A nanobody against a UPF0235 protein: position by position at one interface

The target is UPF0235 protein E6K63_04520 from Nitrospirota; the stretch used here may be one domain of it. The binder is a nanobody, a single antibody domain that meets its target mainly through three loops, CDR1, CDR2 and CDR3. Every structure here is modelled, and whether an edit strengthens, weakens or maintains binding is likewise a computed judgement, not a measurement. Residues are numbered sequentially along each chain.

Target sequence: MSRSSVRDSPEGAVLTVQVQPKAARTEYMGTHGDALKFRVAAPPVEGAANEALRSFLAQRFGLSKGAVVVRAGLASRRKQVLLTGVPASLVRDVLPDRPSRSESRGGNRLRDTAV

Starting nanobody: QVQLVESGGGVVQAGGSLRLSCAASGSTNNTLFMAWYRQAPGNVRRLVAAINIQNGRTNYEDSVRGRFTISRDNAENTVSLQMNSLKPEDTAIYYCNVFQQDSSKGKYKRSWGQGTQVTVSS

The predicted pose of the binder on its target:
């Protein structure tokens, strides 16, 4: 499971991600299949989703944006992303492998989770 | 091999503060990240905070953001976790962790400390 969505390479961890644009916030949604799923606060146009994803991951992992590289799938919802100098095991700790909650989608669903 | 020695745990009232320290010795070359994890009774060990050694940038679990601060002492290969506004939910064994890169094949290794108990009473 984790090997198919996150793996080590000589340059750092390579993530298989799936992006859902047009979200209110950029956030990690858990795993779906062999991919890490993200909602991104960006329109579904070329480049915007990639920049939102890069910014989120850079902030989440303490990297410069140049260290987050979309290696494949620039125009696709399914992408390969390199996190330069980051081990795959740290990625699994920061972005834990759990089922995606995409079933509660639809914009203004739940914004307050008291617990 | 890296040896990690944690200190600073203890018992504190809710709302109080503690500062954890982790001193790293031995083969500290090629260290990429130093981090604090915690494990509450009956739960898995979870990341609390990490610091990128090369650029000093930090990241935090959402539940501690704004209350905990991870920092590194340049002179000592020491990472600290300042824990303010402590809550009973922060009660756990806190572990220091180091990530190092093996440059030969993009492999990484992790080293752990022994853990230090933090107990927050109401």
């Amino acid at each position: 499971m984790s090997r198919s969505s996150v793996r080590d390479s000589p340059e750092g961890a390579v993530l298989t991600v799936q992006v859902q644009p047009k979200a209110a916030r950029t956030e990690y949604m858990g795993t779906h299949g062999d991919a890490l799923k993200f909602r991104v606060a960006a329109p579904p146009v070329e480049g915007a989703a990639n920049e939102a994803l890069r910014s989120f991951l850079a902030q989440r992992f303490g990297l410069s944006k140049g260290a987050v590289v979309v290696r494949a799938g620039l125009a696709s919802r399914r992408k390969q992303v390199l996190l330069t100098g980051v081990p795959a095991s740290l990625v699994r700790d920061v972005l834990p492998d759990r089922p995606s909650r995409s079933e509660s989608r639809g914009g203004n669903r739940l914004r307050d989770t008291a617990v | 091999q890296v040896q990690l020695v944690e200190s600073g745990g203890g018992v504190v009232q809710a709302g109080g503060s503690l500062r954890l320290s982790c001193a790293a010795s031995g083969s500290t070359n090629n260290t990429l990240f130093m981090a604090w994890y915690r494990q509450a009774p009956g739960n898995v060990r979870r990341l609390v905070a990490a610091i990128n050694i090369q650029n000093g940038r930090t990241n935090y679990e959402d539940s501690v953001r704004g209350r905990f601060t991870i920092s590194r002492d340049n002179a000592e290969n020491t990472v600290s976790l300042q824990m303010n506004s402590l809550k009973p939910e922060d009660t756990a064994i806190y572990y220091c962790n180091v990530f190092q890169q093996d440059s030969s094949k993009g492999k990484y290794k992790r080293s752990w400390g022994q853990g230090t108990q933090v107990t927050v009473s109401s």

In its modelled pose, the starting nanobody covers a patch of the target built from the helix residues R60, F61, L90 and D93, the neighbouring loops around G62, L63, V86 and P87, and D8 on a strand. In CDR1, F33 packs against V86, P87 and L90. In CDR2, the side chain of R57 hydrogen-bonds to the backbone of L63 and lies against G62 and L63, while N59 bonds to the backbone of R60. In CDR3, F99 covers P87, S89 and L90, Y108 rests on D8 and P87, and R110 forms a salt bridge with D93. Framework residue Y37 also hydrogen-bonds to D93. One blemish is visible: the binder's R46 lies near the target's R98, like charge facing like. This design is the first incumbent, the one each mutant is compared with until another replaces it.

If we introduce N to L at position 55, R to E at position 57 and R to D at position 110, what we see is looser predicted binding, and the incumbent stays. In the incumbent, N55 only grazes G62, R57 holds the L63 loop, and R110 pairs with D93. The mutant has no reliable modelled pose, so its new contacts cannot be read. A likely contributor is charge: D110 would set a negative group against the target's negative D93. The three edits are not separated.

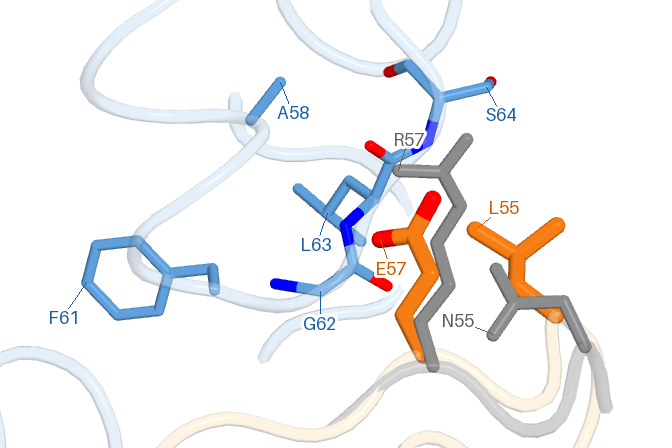
The R57E and N55L edits near target residues A58, F61, G62, L63 and S64, with the old side chains gray, the new ones orange, the target's residues blue, and the mutant laid onto the earlier pose. Throughout, dashed lines are the polar contacts of just the one model drawn; the text follows the consensus of the predictions, so the two can differ.

Next comes N to R at position 52, alone: a predicted regression from the incumbent, which is kept. N52, in CDR2, has only light contact with G62 and L63. No trustworthy pose emerges for R52. Since this is a single edit, the loss belongs to it; perhaps a long, charged side chain is poorly suited to a spot beside glycine and leucine.

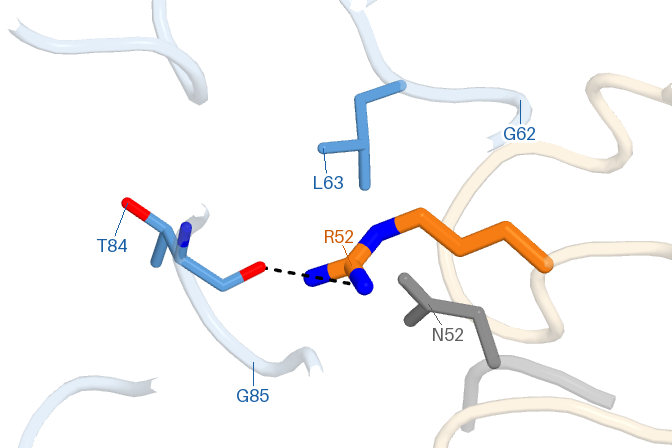
The N52R edit near target residues G62, L63, T84 and G85.

Scoring Q to W at position 101, Y to W at position 108 and R to Q at position 110 suggests poorer binding to the target, so the incumbent remains. All three sit in CDR3. Q101 has no steady partner on the target, Y108 lies on D8 and P87, and R110 pairs with D93. The mutant's pose is too uncertain to interpret, but glutamine is neutral and cannot keep a salt bridge with D93, which may account for part of the loss.

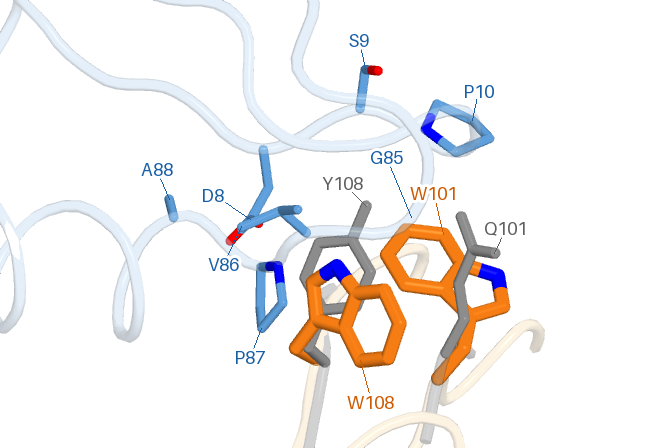
The Y108W and Q101W edits near target residues D8, S9, P10, G85, V86, P87 and A88.

If we introduce N to P at position 59, Y to W at position 108 and K to R at position 109, what we see is far tighter predicted binding, and all three edits are carried forward in a new incumbent. P59 gives up the side-chain bond that N59 made to the backbone of R60 and lies against G62 instead. W108 keeps the contact with D8 and P87 and adds a hydrogen bond to D8. R109, like K109, has no steady target contact. The binder also shifts on the target. The larger aromatic surface of tryptophan may help, but the edits came together and none can claim the gain.

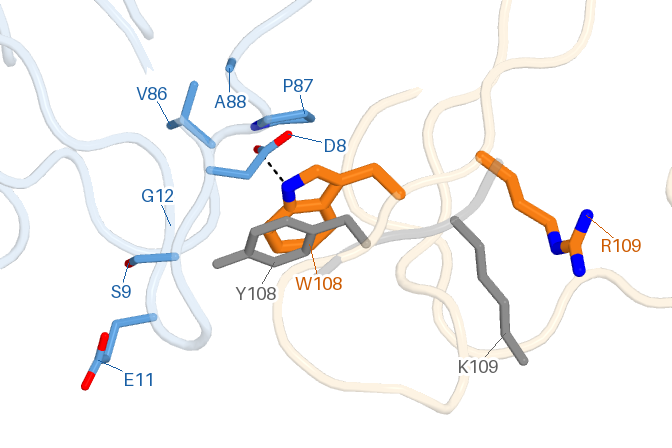
The Y108W and K109R edits near target residues D8, S9, E11, G12, V86, P87 and A88.

The following mutant carries N to Y at position 52 and T to G at position 58: a predicted improvement on the incumbent, and both edits are kept. N52 had bonded to the backbone of G62. Y52 bonds to the backbone of F61 and also packs against L63, V86 and L90, an apt use of an aromatic ring on a greasy surface. T58 had no steady contact; G58 just touches F61 and G62. With a further shift in pose, P59 now reaches F61 and V94, and the framework's L47 meets D93, while F33 loses V86 and R57 loses its packing on L63. The tyrosine's contacts offer the plainest explanation, though G58 may contribute.

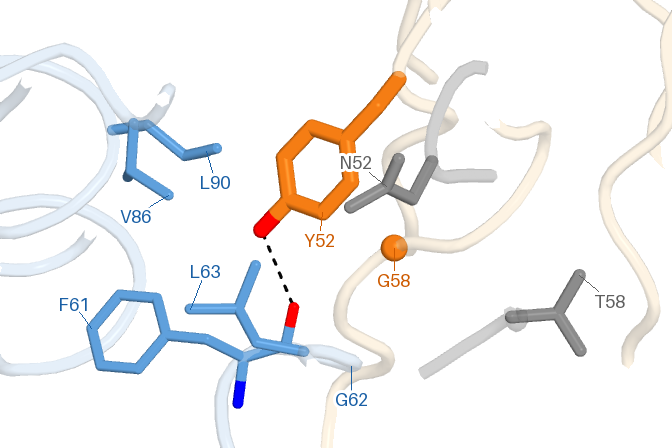
The N52Y and T58G edits near target residues F61, G62, L63, V86 and L90.

Scoring G to T at position 58, W to N at position 108 and R to Y at position 110 suggests much poorer binding to the target; the incumbent stands. Here the binder settles in a different pose. R110 had paired with D93 and hydrogen-bonded to S89; Y110 instead lies on G62, L63 and S64 and bonds to the backbone of L63. W108 had packed on D8, whereas N108 only brushes Q59, and T58 has no steady contact. Tyrosine carries no positive charge for D93, a plausible part of the loss among three edits.

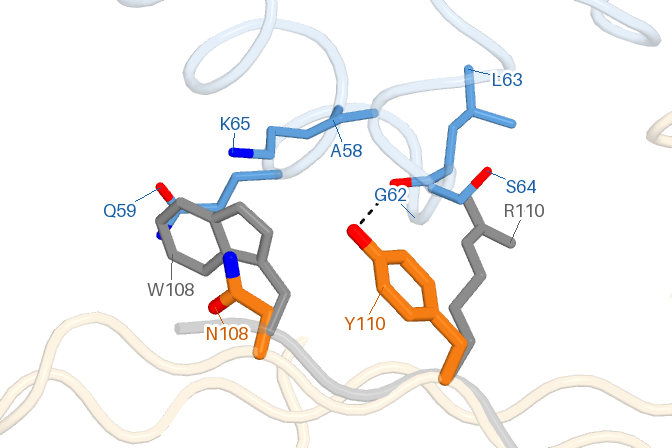
The R110Y and W108N edits near target residues A58, Q59, G62, L63, S64 and K65, with the old binder laid onto the new pose.

If we introduce Y to D at position 52 and G to V at position 58, what we see is much looser predicted binding, and the incumbent is retained. Y52 had joined the backbone of F61 to the nonpolar surface of L63, V86 and L90; G58 had lightly touched F61 and G62. No dependable pose is available for the mutant. Aspartate, small and charged, cannot replace the ring's nonpolar contacts, though V58 could also be harmful.

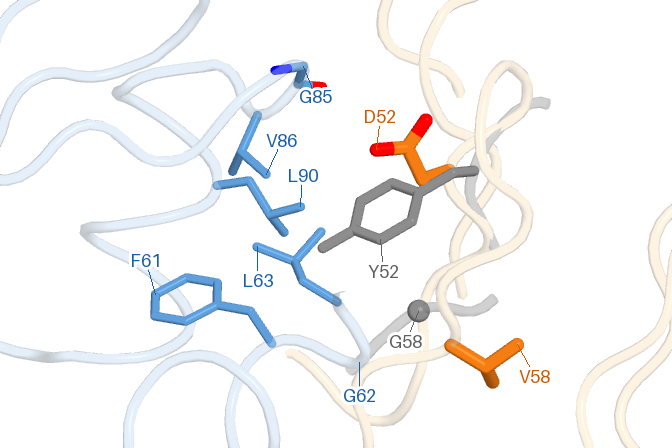
The Y52D and G58V edits near target residues F61, G62, L63, G85, V86 and L90, with the mutant laid onto the earlier pose.

Now W to H at position 108, alone: a predicted improvement on the incumbent, and H108 is carried forward. The contacts do not explain it. W108 packs on D8, and H108 makes only slight contact with the same residue. The gain belongs to the edit, but its cause remains open.

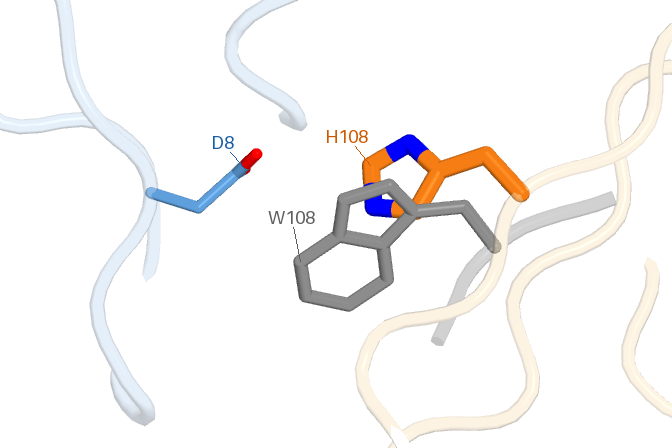
The W108H edit near target residue D8.

Scoring G to N at position 56, H to W at position 108 and R to E at position 110 suggests much poorer binding to the target, and the incumbent holds. W108 regains packing on D8 and P87 and a hydrogen bond to D8. E110, however, has no steady contact, where R110 had paired with D93 and bonded to S89. Position 56 touches nothing steadily before or after, and the pose shifts. Repulsion between E110 and D93 is a reasonable suspect.

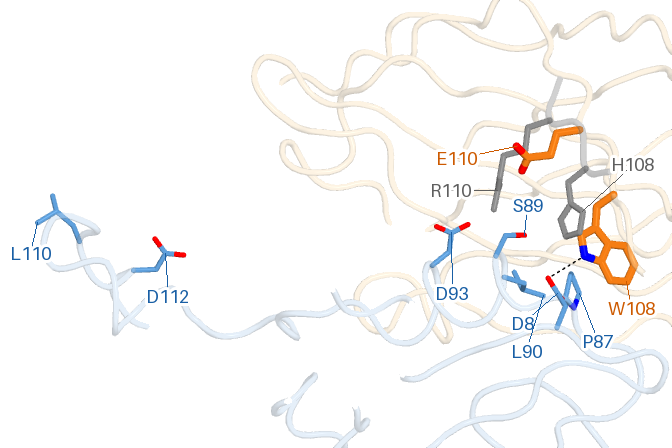
The R110E and H108W edits near target residues D8, P87, S89, L90, D93, L110 and D112.

If we introduce A to P at position 50, R to Y at position 57 and P to E at position 59, what we see is much looser predicted binding; the incumbent is unchanged. A50 lightly touches L90, R57 bonds to the backbone of G62 and packs on L63, and P59 lies on F61 and V94. The mutant's pose cannot be trusted. A charged glutamate is a poor match for the nonpolar pair beneath P59, but any of the three edits could be to blame.

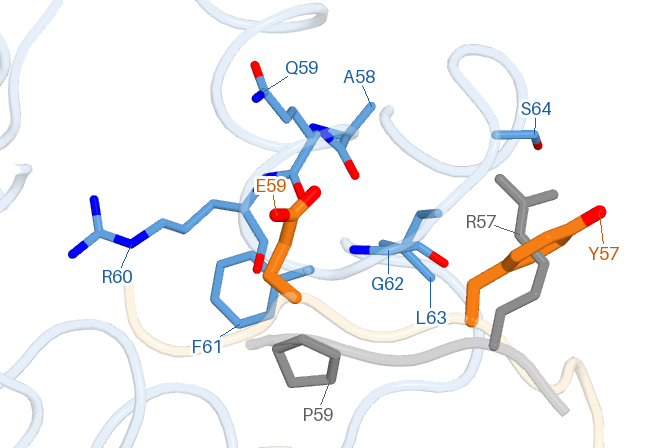
The P59E and R57Y edits near target residues A58, Q59, R60, F61, G62, L63 and S64, with the mutant laid onto the earlier pose.

The next entry is Y to K at position 52, alone: a large predicted regression from the incumbent, which stays. K52 forms a salt bridge with D93, but the binder adopts a different pose, and the tyrosine's bond to F61 and its packing on L63, V86 and L90 disappear. Because the edit stands alone, the loss is its own. One new charge pair apparently does not repay the lost aromatic contact.

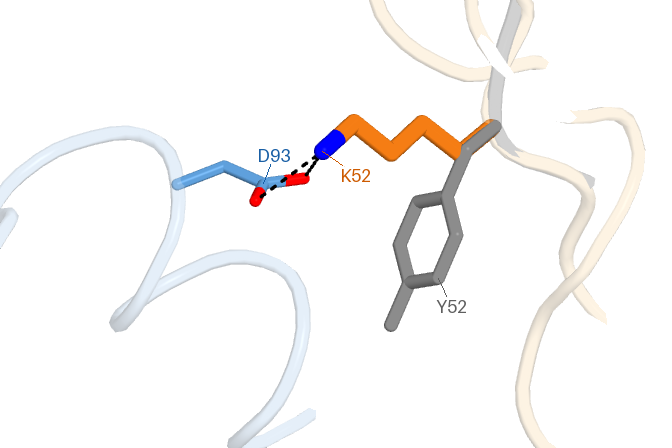
The Y52K edit near target residue D93, with the old binder laid onto the new pose.

Scoring F to W at position 33, Y to T at position 52 and G to R at position 58 suggests much poorer binding to the target, so the incumbent remains. F33 packs on P87 and L90, Y52 on L63, V86 and L90, and G58 skims F61 and G62. The mutant yields no firm pose. Threonine is too small to cover what tyrosine covers, which may matter here, but the edits are not isolated.

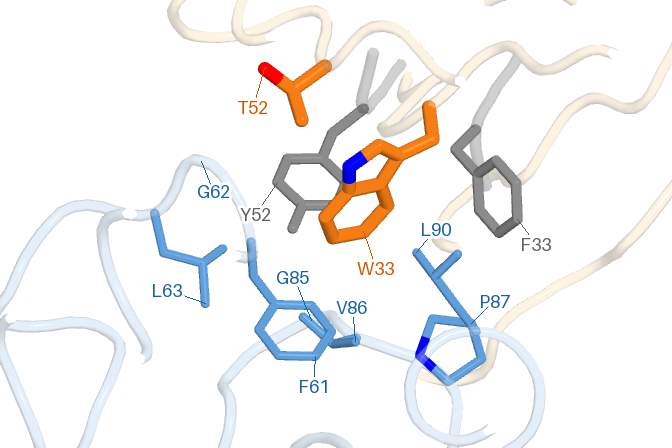
The F33W and Y52T edits near target residues F61, G62, L63, G85, V86, P87 and L90.

If we introduce F to I at position 33 and R to E at position 110, what we see is looser predicted binding, and neither edit is kept. I33 still packs on P87 but leaves L90, which L47 picks up. H108 gains P87, while L32 loses it and Y52 loses L90. E110 merely touches S89, and the salt bridge with D93 is gone. Again, a negative side chain near D93 is a likely cause, though I33 came with it.

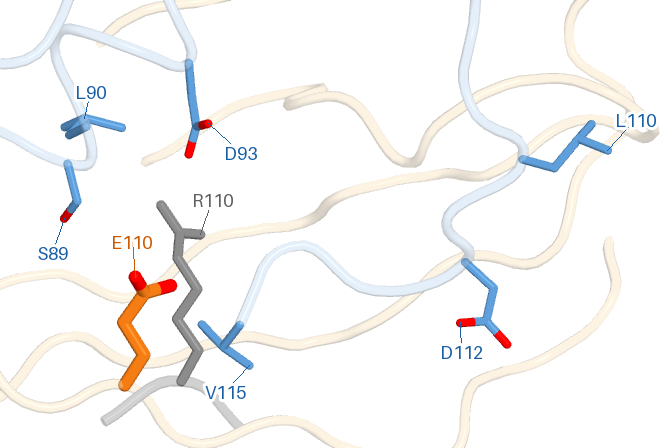
The R110E edit near target residues S89, L90, D93, L110, D112 and V115.

The next mutant has L to Y at position 32, F to Y at position 33 and P to W at position 59: a large predicted regression from the incumbent, which is retained. L32 rests on P87, F33 on P87 and L90, and P59 on F61 and V94. What replaces these contacts is unknown, as no pose is convincing. Tryptophan is far bulkier than proline and may not fit, but the tyrosines are equally open to suspicion.

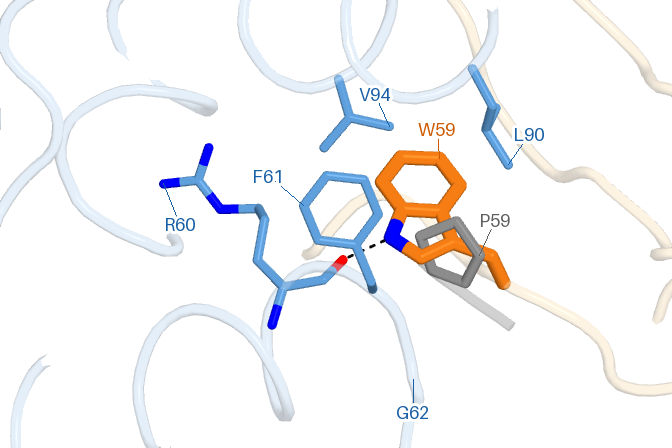
The P59W edit near target residues R60, F61, G62, L90 and V94.

Scoring Y to N at position 52, G to T at position 58 and P to N at position 59 suggests much poorer binding to the target, and the incumbent stays. The mutant has no reliable pose. Asparagine at 52 lacks the aromatic ring that covers L63, V86 and L90, and asparagine at 59 is more polar than the proline on F61 and V94. Either could weaken the fit, as could T58.

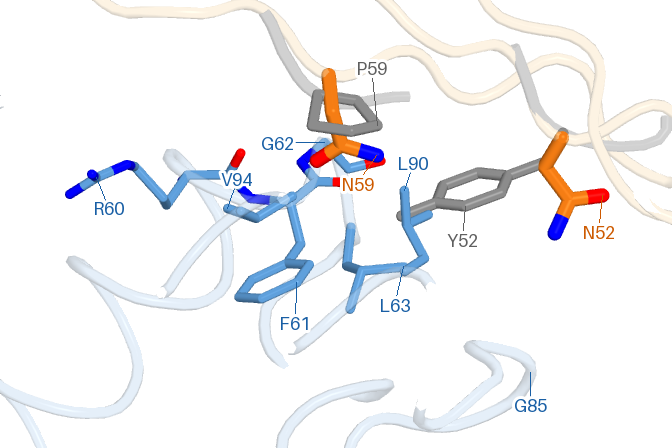
The P59N and Y52N edits near target residues R60, F61, G62, L63, G85, L90 and V94, with the mutant laid onto the earlier pose.

If we introduce Y to E at position 52, G to R at position 58 and P to F at position 59, what we see is much looser predicted binding; the incumbent is kept. The model is too unsure to show new contacts. Glutamate puts a charge where Y52 had met nonpolar L63, V86 and L90, a probable handicap, although the effects of R58 and F59 cannot be separated from it.

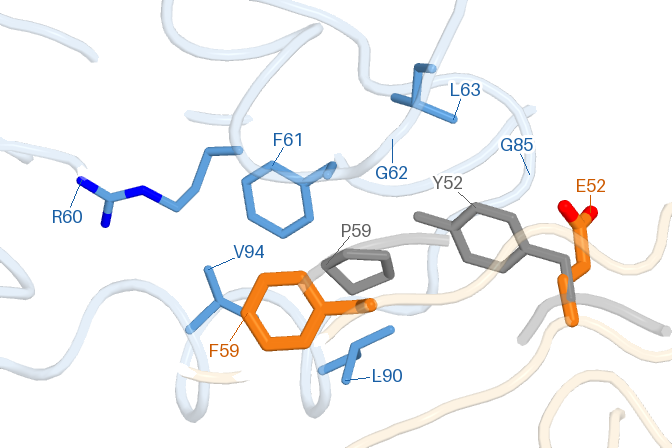
The P59F and Y52E edits near target residues R60, F61, G62, L63, G85, L90 and V94.

Then F to I at position 33, N to T at position 55 and H to W at position 108: a predicted improvement on the incumbent, and all three are carried forward. I33 keeps P87 and gives up L90, which L47 and F99 now cover. W108 packs on P87, where H108 had only touched D8. Position 55 has no steady contact either way. L32 loses P87, Y52 loses L90, and R110 drops its bond to S89 while keeping D93. Nonpolar contact appears to be redistributed across P87 and L90, but no single edit can be credited.

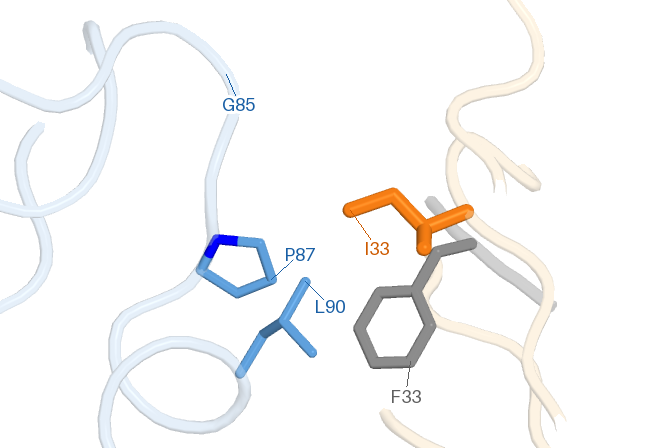
The F33I edit near target residues G85, P87 and L90.

Scoring R to Q at position 57, P to D at position 59 and G to Q at position 106 suggests much poorer binding to the target, and the incumbent holds. R57 bonds to the backbone of L63 and packs on it, P59 covers F61 and V94, and G106 slightly touches D8, S9 and P10. The mutant's pose is not dependable. A charged aspartate is ill suited to F61 and V94, one possible reason among three edits.

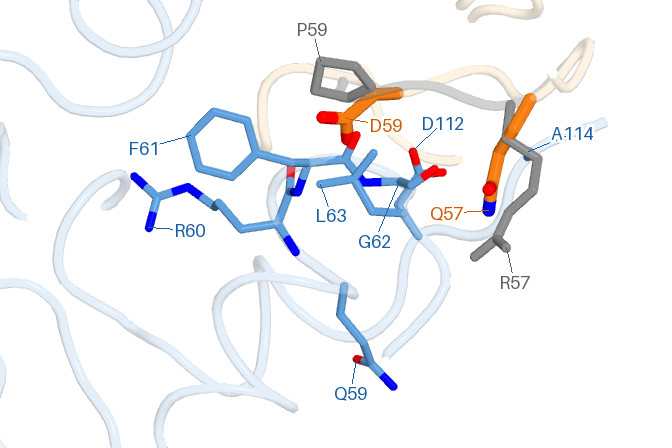
The P59D and R57Q edits near target residues Q59, R60, F61, G62, L63, D112 and A114, with the mutant laid onto the earlier pose.

If we introduce G to A at position 58 and P to N at position 59, what we see is looser predicted binding, and the incumbent stays. N59 bonds to the backbone of R60 and keeps F61 but loses V94. A58 touches only G62, and R57 gains S64. The added hydrogen bond does not offset the loss overall, perhaps because polar asparagine covers less of the nonpolar surface; A58 may also play a part.

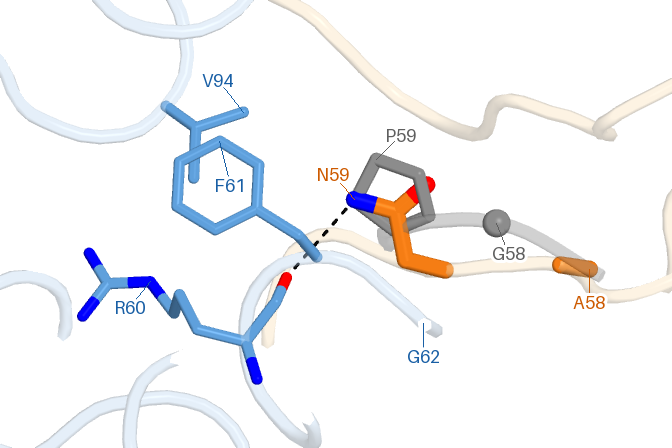
The P59N and G58A edits near target residues R60, F61, G62 and V94.

With all the mutants compared, the overall best is the incumbent carrying I33, Y52, T55, G58, P59, W108 and R109. It is predicted to bind far better than the starting nanobody, through a confidently modelled interface.

Final nanobody: QVQLVESGGGVVQAGGSLRLSCAASGSTNNTLIMAWYRQAPGNVRRLVAAIYIQTGRGPYEDSVRGRFTISRDNAENTVSLQMNSLKPEDTAIYYCNVFQQDSSKGKWRRSWGQGTQVTVSS

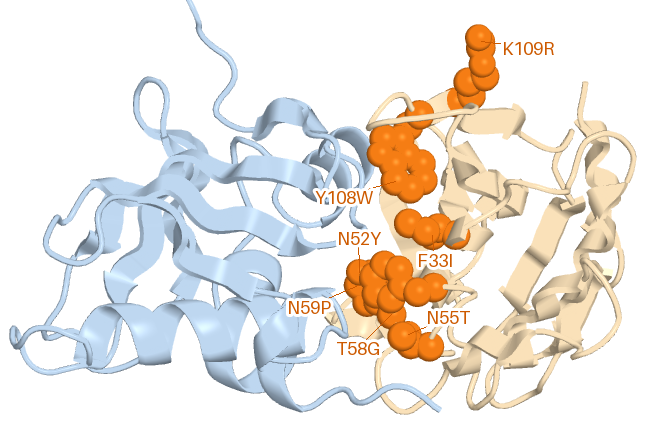
The whole final complex, with the target pale blue, the binder pale orange, and the side chains that differ from the start shown as orange spheres.

What does this target want from a binder? The predictions favor an aromatic residue at position 52, where tyrosine bonds to the backbone of F61 and packs on L63 and V86. Once it is in place, aspartate, lysine, threonine, asparagine and glutamate all fare much worse, and lysine does so alone. Position 110 is best left as arginine, paired with D93: every acidic, neutral or aromatic replacement loses, though always alongside other edits. Position 59 favors compact, nonpolar proline against F61 and V94; polar, acidic and bulky aromatic substitutes all lose, again in company. Arginine at 57, which holds the L63 loop, also has no successful replacement, with the same caveat.

Position 33 needs a nonpolar side chain on P87. Isoleucine serves in the final design, while tryptophan and tyrosine appear only in losing combinations. Position 108 depends on its surroundings: histidine beats tryptophan in one background, yet tryptophan returns in the best design, so neither is a fixed rule. Glycine at 58 is the safer choice on present evidence. Y37, L47 and F99 also support the modelled interface, on D93 and around P87 and L90, but were never varied. Above all, the predictions advise against negative charge facing D93, and against trading the nonpolar cover over L63, V86, F61 and V94 for a lone polar or charged contact.